A surface that mixes exposed hydrocarbon with charges and free backbone groups poses a double problem: a binder must cover the greasy parts while replacing the water it strips from the polar ones. Such a surface, built from helix, strand and loop, was the site on 4a-hydroxytetrahydrobiopterin dehydratase from a Moraxellaceae bacterium. All structures and binding effects described here were predicted by computation, and none was measured.

Target sequence: MPVCQPLAADARALLEAEARTQLALHRLQGWQLLQEGNCWRLLKTYPTASFAQALALAQRIGWLAEHENHHPELTIAWGRCTVAWWTTRLNGLHENDFLMASATDEVLFSGRDLS

Starting minibinder, 92 residues: HHHHHHDEEIIEAALEEMKRRFGGGGADPELEEEARRALREYRRAKMQVKELMKKDASEYSPEEMAQYMEALDALFESDALLDAIERRLAAQ

Computed backbone of the complex, before any changes:
């Protein structure tokens, strides 16, 4: 099932207060709102035990991004993978970015539901 | 003892789903037992990672960080084993 919704023609970037409301609504732990220039971004760094794990995690996030046709910035270093979501067309955040953040947290589990 | 039976029911259901999705129609008790072991490890590691992720990693004690890294290793290792087992099921 798709995570993202098509952008409305009149979609606008969220204000900071709206983005913080979205963080709370989706109960996103460890996700940070950071501003680069005038563009708010939603970031999380996943610690990993090796560079190979960081690459594997990034690849899983890449598959999610391709499926949703919504793509993050990925930074991989030894012991960590950092993911940044934002909506390029809006030069800022949209609800889709928070939906993708929630889906990103689930990517660690390969979709195996053993609960 | 109630938790033990529930856990094994979950593992058996997951094994049957794997066999349904990937099985080639043959039976291999050794491969199935390998799958059970990998599923148990995956579930244990997943539950531990999810519990630790209830707070941000910057808040982890050194003990919590070690537990997270160990659980993450186990999660990736068991996932890779399950991928390999699925391919072997498909080949039989």
């Amino acid at each position: 099932m798709p995570v993202c919704q098509p952008l409305a023609a009149d979609a606008r970037a969220l204000l900071e207060a709206e983005a913080r409301t979205q963080l709370a609504l989706h109960r996103l732990q460890g996700w940070q709102l950071l501003q680069e220039g005038n563009c708010w971004r939603l970031l999380k760094t996943y610690p990993t035990a090796s560079f190979a794990q960081a690459l594997a995690l990034a690849q899983r996030i890449g598959w999610l991004a391709e499926h949703e046709n919504h793509h993050p910035e990925l930074t991989i270093a030894w012991g960590r993978c950092t993911v940044a979501w934002w909506t390029t067309r809006l030069n800022g955040l949209h609800e889709n970015d928070f939906l993708m953040a929630s889906a990103t947290d689930e990517v660690l589990f390969s979709g195996r539901d053993l609960s | 003892h109630h938790h033990h039976h529930h856990d094994e029911e979950i593992i058996e259901a997951a094994l049957e789903e794997m066999k349904r999705r990937f099985g080639g129609g043959g039976a291999d008790p050794e491969l199935e037992e390998e799958a059970r072991r990998a599923l148990r490890e995956y579930r244990r590691a997943k539950m531990q990672v999810k519990e630790l992720m209830k707070k941000d990693a910057s808040e982890y004690s050194p003990e919590e960080m070690a537990q997270y890294m160990e659980a993450l290793d186990a999660l990736f290792e068991s996932d890779a084993l399950l991928d390999a087992i699925e391919r072997r099921l498909a080949a039989q």

In the starting model, the binder's second helix lay against target Phe109 and the loop bearing Arg112 and Leu114. Its third helix ran from target Pro47 past Gln53 to Arg112. Each variant was made from, and compared with, the best design so far, called the template.

With Lys55→Gly in place, predicted binding fell sharply. Lys55, in the binder loop after the second helix, had only grazed target Gln29, yet the variant could not be placed reliably on the target. The contacts did not explain this, although glycine may have made the loop too flexible.

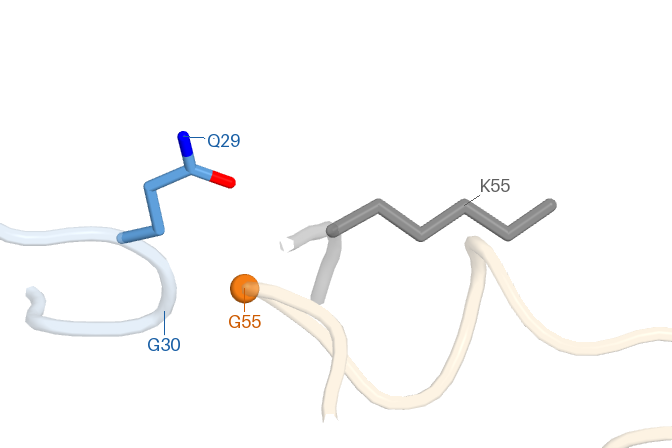
Lys55→Gly near target Gln29 and Gly30, with the old side chain in gray, the new one in orange and target residues in blue. Throughout, dashed lines are the polar contacts of just the one model drawn; the description keeps to bonds found in a majority of the models.

The variant with Tyr42→Ile, Tyr68→Leu and Asp73→Phe was predicted to bind far less tightly than the template. Binder Tyr42, Tyr68 and Asp73 had hydrogen-bonded to the target at the Phe109 backbone, the Pro47 backbone and Gln53, respectively. None of the new side chains could make such bonds, but no dependable complex emerged to show which change mattered.

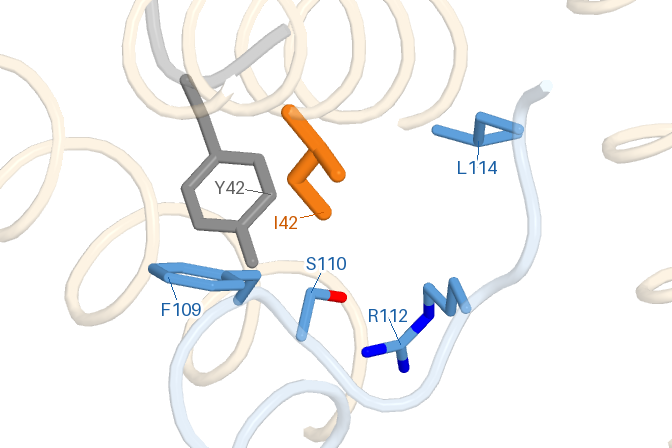
Tyr42→Ile beside target Phe109, Arg112 and Leu114.

Asp73→Leu, Phe76→Ile and Glu86→Ile, all on the third helix, gave a large loss in computed affinity. They removed a hydrogen-bond partner for target Gln53, a ring lying against target Gln53, Ala56, Arg60 and Leu108, and a salt bridge to target Arg112. The binding mode became uncertain, and any of these losses could have contributed.

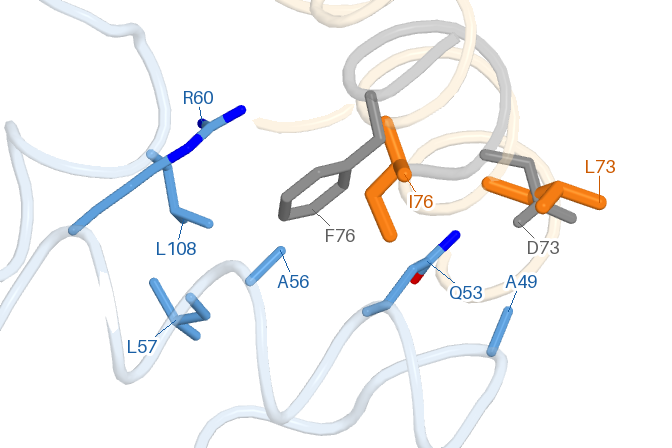
Phe76→Ile and Asp73→Leu, overlaid on the template's pose, near target Gln53, Ala56, Arg60 and Leu108.

When the binder took on Ala57→Val, Phe76→Met and Leu82→Val, its modelled engagement with the target was severely impaired. The original residues had touched the target at Pro47, around Ala56 and at Arg112, respectively, and no credible placement was found without them. Valine's β-branching suits helices poorly and may have hurt at position 82, but that effect was not isolated.

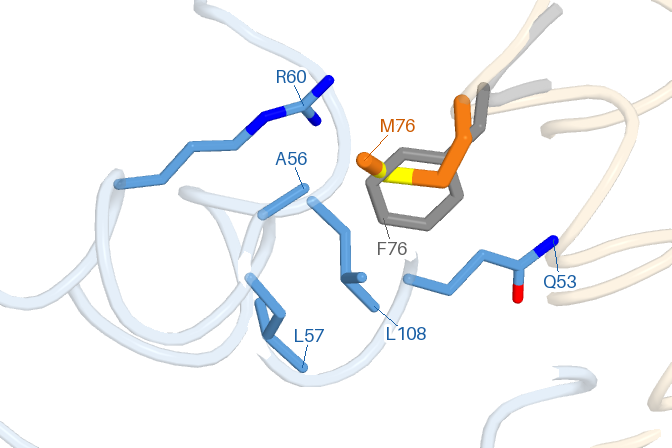
Phe76→Met, overlaid on the template's pose, near target Gln53, Ala56, Arg60 and Leu108.

With Lys46→Met, Asp73→Gln and Leu82→Lys introduced, predicted affinity fell steeply. Binder Lys46, on the second helix, had rested on target Phe109 and hydrogen-bonded to the target's Arg112 backbone, a bond methionine could not donate. The new Lys82 might also have repelled that arginine. Both ideas remained inferences, since the variant had no well-defined bound position.

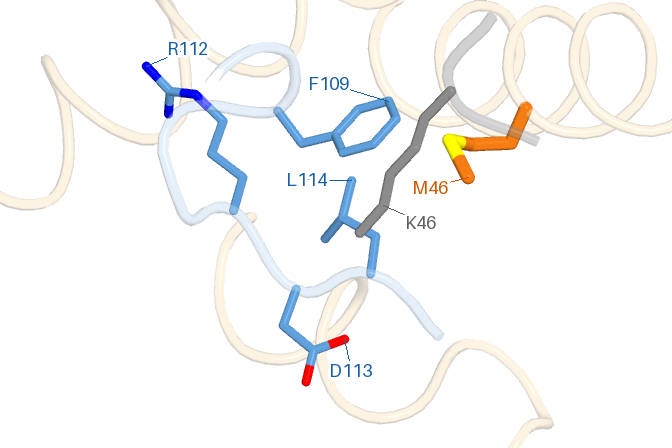
Lys46→Met, overlaid on the template's pose, beside target Phe109, Arg112 and Asp113.

With Tyr42→Phe in place, predicted binding rose. Removing the hydroxyl from this second-helix residue cost the hydrogen bond to the backbone of target Phe109, but the ring now packed against that residue while still meeting target Arg112 and Leu114. Binder Leu75 also reached target Leu108. Nonpolar packing appeared to be worth more here than a hydroxyl, which must shed water to be buried. This variant became the template.

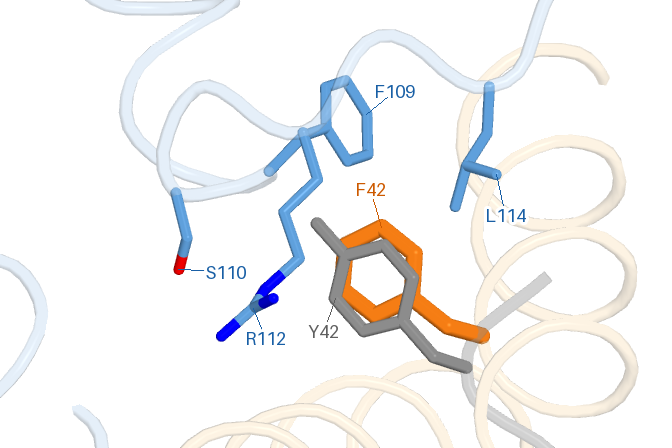
Tyr42→Phe among target Phe109, Ser110, Arg112 and Leu114.

The Leu72→Phe variant was expected to bind less tightly than the template. The larger side chain, on the third helix, kept its contacts with target Thr48 and Gln53 and added target Leu108. Meanwhile, neighbouring binder Phe76 left target Gln53 and touched target Leu57. The ring may have crowded its neighbour, showing how an added contact can accompany a poorer fit. Leu72 was retained.

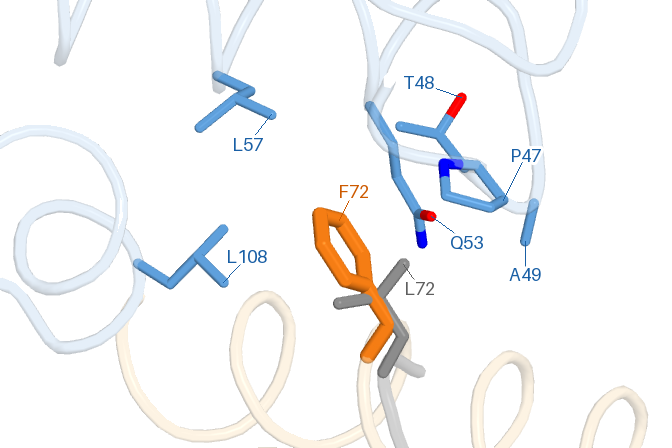
Leu72→Phe near target Thr48, Gln53, Leu57 and Leu108.

Phe76→Glu brought a loss in computed affinity. The glutamate hydrogen-bonded to target Gln53 but gave up the ring's packing against target Gln53, Ala56 and Arg60. Although binder Lys54 gained target Gln29, binder Leu72 lost target Thr48 and Gln53, and binder Asp56 lost target Gly30. In this template, which was kept, the new bond apparently did not repay the loosened packing.

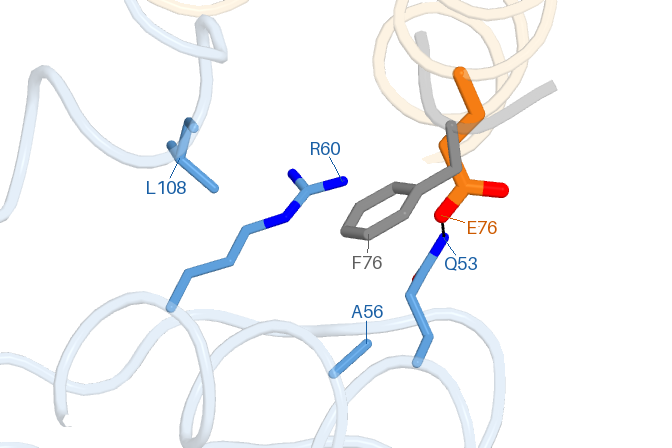
Phe76→Glu facing target Gln53, Ala56, Arg60 and Leu108.

When the binder took on Asp56→Asn, Met69→Leu and Leu81→Lys, its predicted engagement was enhanced. The contacts gave little explanation: binder Asn56 still met target Gly30, binder Leu69 still covered target Pro47, Thr48 and Ala49, and position 81 had no lasting contact before or after. Leucine has less flexibility to lose on binding than methionine, and lysine suits a site open to water, but no single substitution could be credited. All three entered the template.

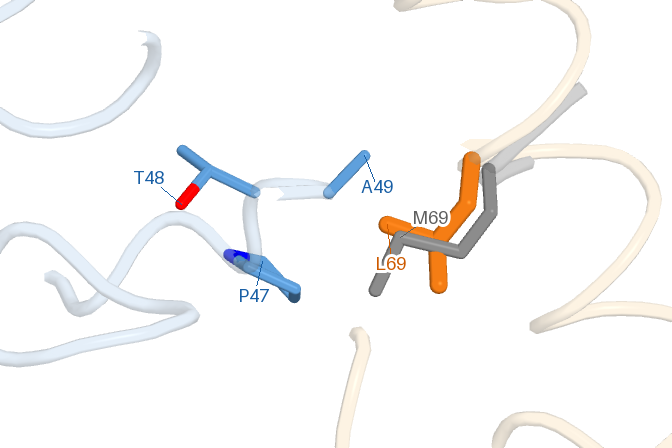
Met69→Leu against target Pro47, Thr48 and Ala49.

With Met47→Leu, Gln48→Ile and Phe76→Glu introduced, modelled affinity rose. Binder Glu76 now both hydrogen-bonded to target Gln53 and packed against it. Positions 47 and 48 made no persistent contact, but their helix gained some: binder Lys46 bonded to the backbone of target Asp113, binder Lys50 formed a salt bridge with target Glu106, and binder Met53 reached target Phe109. The third helix lost its bond to the target's Pro47 backbone, its salt bridge to target Arg60 and a contact with target Leu108.

Because Phe76→Glu alone had been unfavorable in the earlier template, its effect probably depended on the surrounding sequence, or its companions outweighed it. All three substitutions were carried forward.

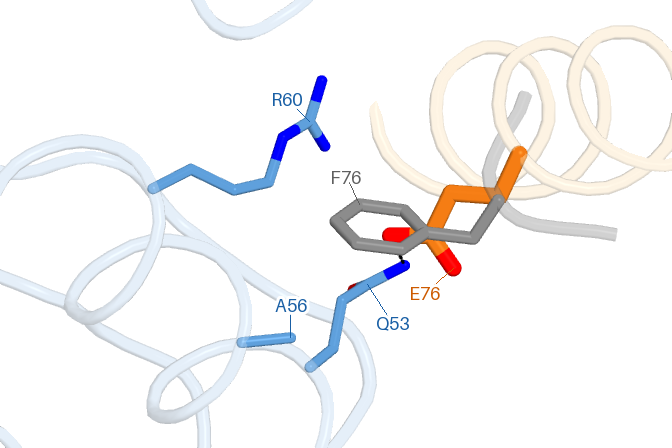
Phe76→Glu beside target Gln53, Ala56 and Arg60.

The Leu82→Ile variant was predicted to bind about as tightly as the template. Either isomer lay against target Arg112 from the third helix, suggesting that this contact was insensitive to where the side chain branched. The template kept leucine.

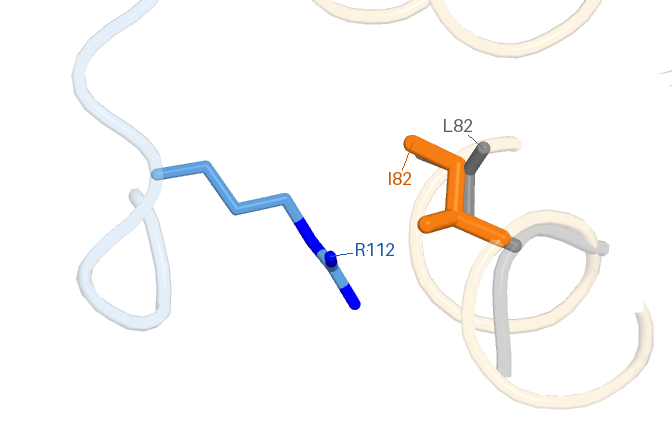
Leu82→Ile next to target Arg112.

Leu72→Ala produced a loss in predicted affinity. Alanine no longer held contact with target Thr48 or Gln53. The bond from binder Glu76 to target Gln53 also disappeared, as did the salt bridge from binder Lys50 to target Glu106. With both phenylalanine and alanine disfavored, position 72 seemed to call for an intermediate size, and leucine stayed.

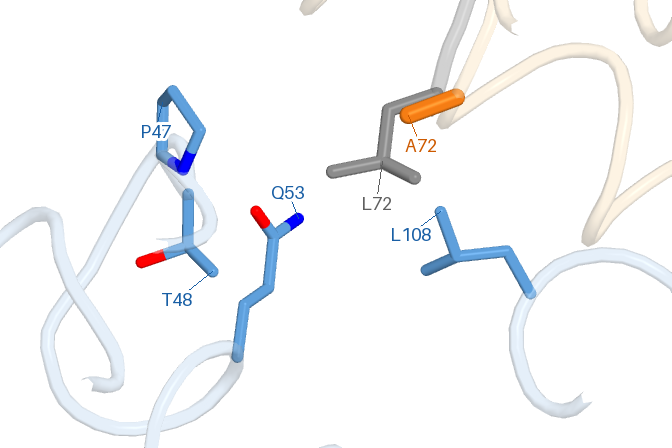
Leu72→Ala near target Pro47, Thr48, Gln53 and Leu108.

When the binder took on Leu75→Arg, its computed engagement was greatly impaired. Leu75 had packed against target Phe109 from the third helix, and the variant yielded no trustworthy complex. A long, charged side chain probably could not be accommodated in this nonpolar contact, and the template was unchanged.

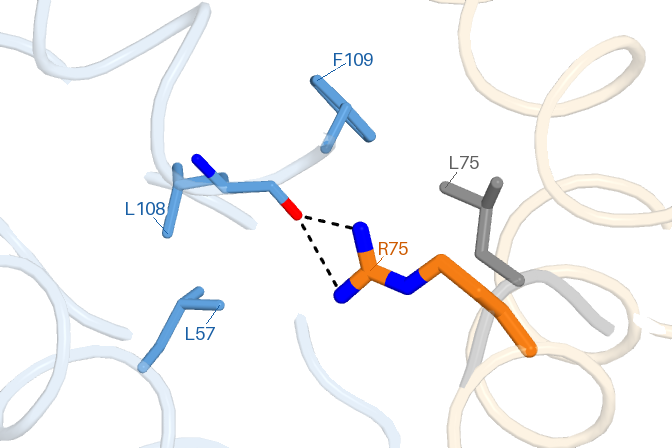
Leu75→Arg near target Leu57, Leu108 and Phe109.

With Lys46→Tyr, Leu82→Met and Asp83→Pro introduced, predicted affinity fell far below the template's. Binder Tyr46 spread along the target loop and hydrogen-bonded to its Asp113 and the backbone of its Leu114, but no longer to its Arg112 backbone. Binder Met82 still touched target Arg112, whereas Pro83 abolished a salt bridge to it. Binder Leu39 and Lys50 also lost target Leu114 and Glu106, respectively. Proline, lacking a backbone NH, may have disrupted the third helix, so the tyrosine could not be judged alone.

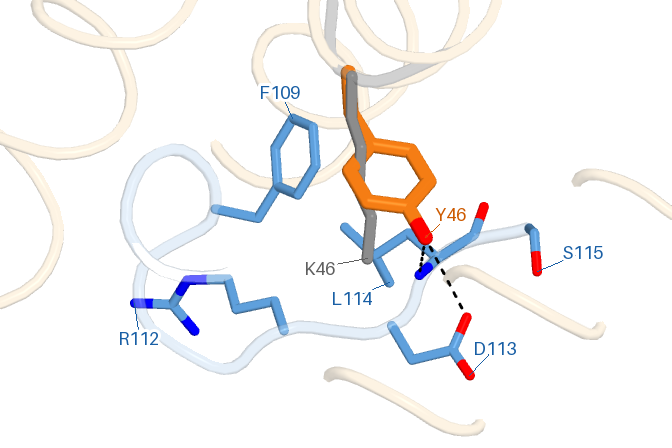
Lys46→Tyr beside target Phe109 and the loop from Arg112 to Ser115.

With Lys46→Leu, Lys54→Tyr and Asp73→Ala introduced, modelled affinity dropped sharply. Binder Leu46 touched target Phe109, Leu114 and Ser115 but could not bond to the loop's backbone, and binder Ala73 lost the hydrogen bond to target Gln53. Binder Tyr54 and Leu47 gained packing against target Gln29 and Ser115, while binder Lys50 switched from target Glu106 to Asp113 and Ser115. These new contacts apparently did not make up for the lost polar ones, and the variant was set aside.

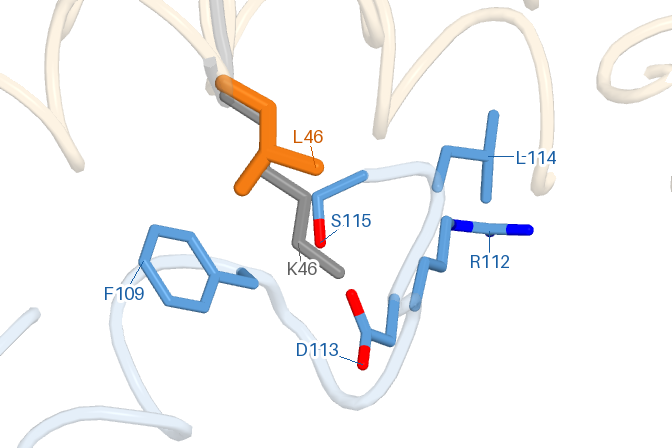
Lys46→Leu with target Phe109, Arg112, Asp113, Leu114 and Ser115.

With Ala14→Leu, Lys46→Glu and Ala57→Leu in place, predicted binding fell greatly. The binder's two alanines had sat against target Leu114 and Pro47, where leucines may have been too bulky. Glutamate at position 46 also reversed the charge beside target Asp113 and removed a hydrogen-bond donor. No reliable bound structure was available to separate these possibilities, and the template stood.

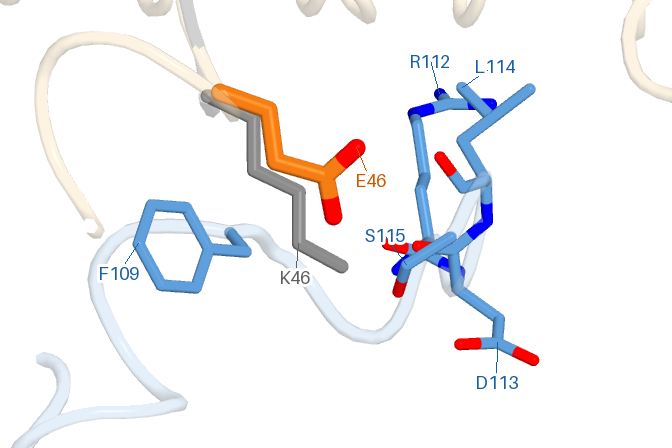
Lys46→Glu, overlaid on the template's pose, near target Phe109, Arg112 and Asp113.

The variant with Leu39→Phe, Arg43→Leu and Glu76→Gln was expected to bind far less tightly than the template. Binder Phe39 and Leu43 both touched target Leu114, and binder Gln76 kept the hydrogen bond to target Gln53, though not the packing. However, the bond from binder Arg43 to the target's Leu114 backbone was gone, along with those from binder Lys46 to the backbone of target Arg112 and Asp113. A weaker hold on this loop was a plausible cause, though not an isolated one.

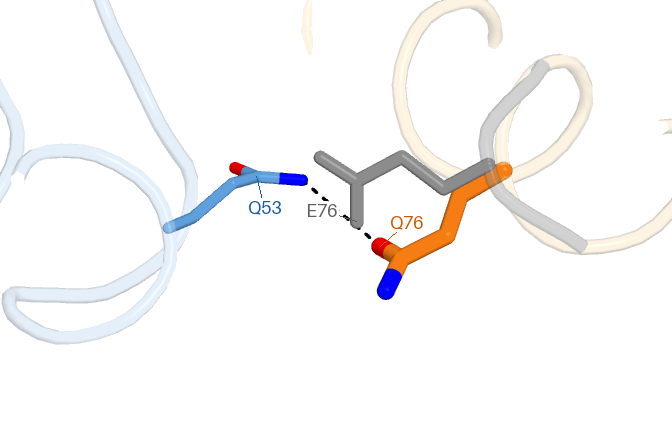
Glu76→Gln beside target Gln53.

The best design therefore carried Tyr42→Phe, Met47→Leu, Gln48→Ile, Asp56→Asn, Met69→Leu, Phe76→Glu and Leu81→Lys. It was predicted to bind far better than the starting design, and its interface was modelled with confidence.

Final sequence: HHHHHHDEEIIEAALEEMKRRFGGGGADPELEEEARRALREFRRAKLIVKELMKKNASEYSPEEMAQYLEALDALEESDAKLDAIERRLAAQ

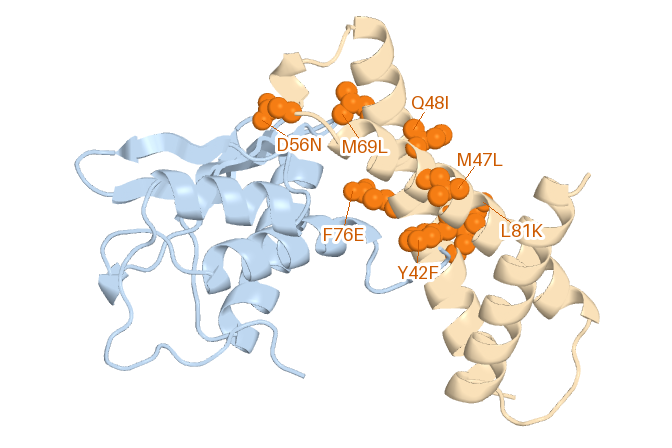
The final complex, with the target in pale blue, the binder in pale orange and the side chains that differ from the start as orange spheres.

The predictions favored a binder with closely fitted nonpolar side chains at its centre: phenylalanine at 42 against target Phe109, Arg112 and Leu114, leucine at 75 against target Phe109, and leucine at 72 against target Thr48 and Gln53. Single substitutions supported each of these choices.

Around that centre, the favored design met the target's polar groups with polar partners. Binder Arg43 and Lys46 donated hydrogen bonds to the target loop's backbone, binder Asp79, Asp83 and Glu86 paired with target Arg112, and binder Lys50 paired with target Glu106. Binder Asp73 and Glu76 bonded to target Gln53, although Glu76 was favored only alongside other changes. Support for these positions was less direct, coming mainly from modelled contacts and combined substitutions.

The predictions disfavored arginine at binder position 75, a much larger or smaller residue at 72, and glycine at 55. They also went against every combination that replaced Arg43, Lys46 or Asp73, even when new packing appeared in exchange.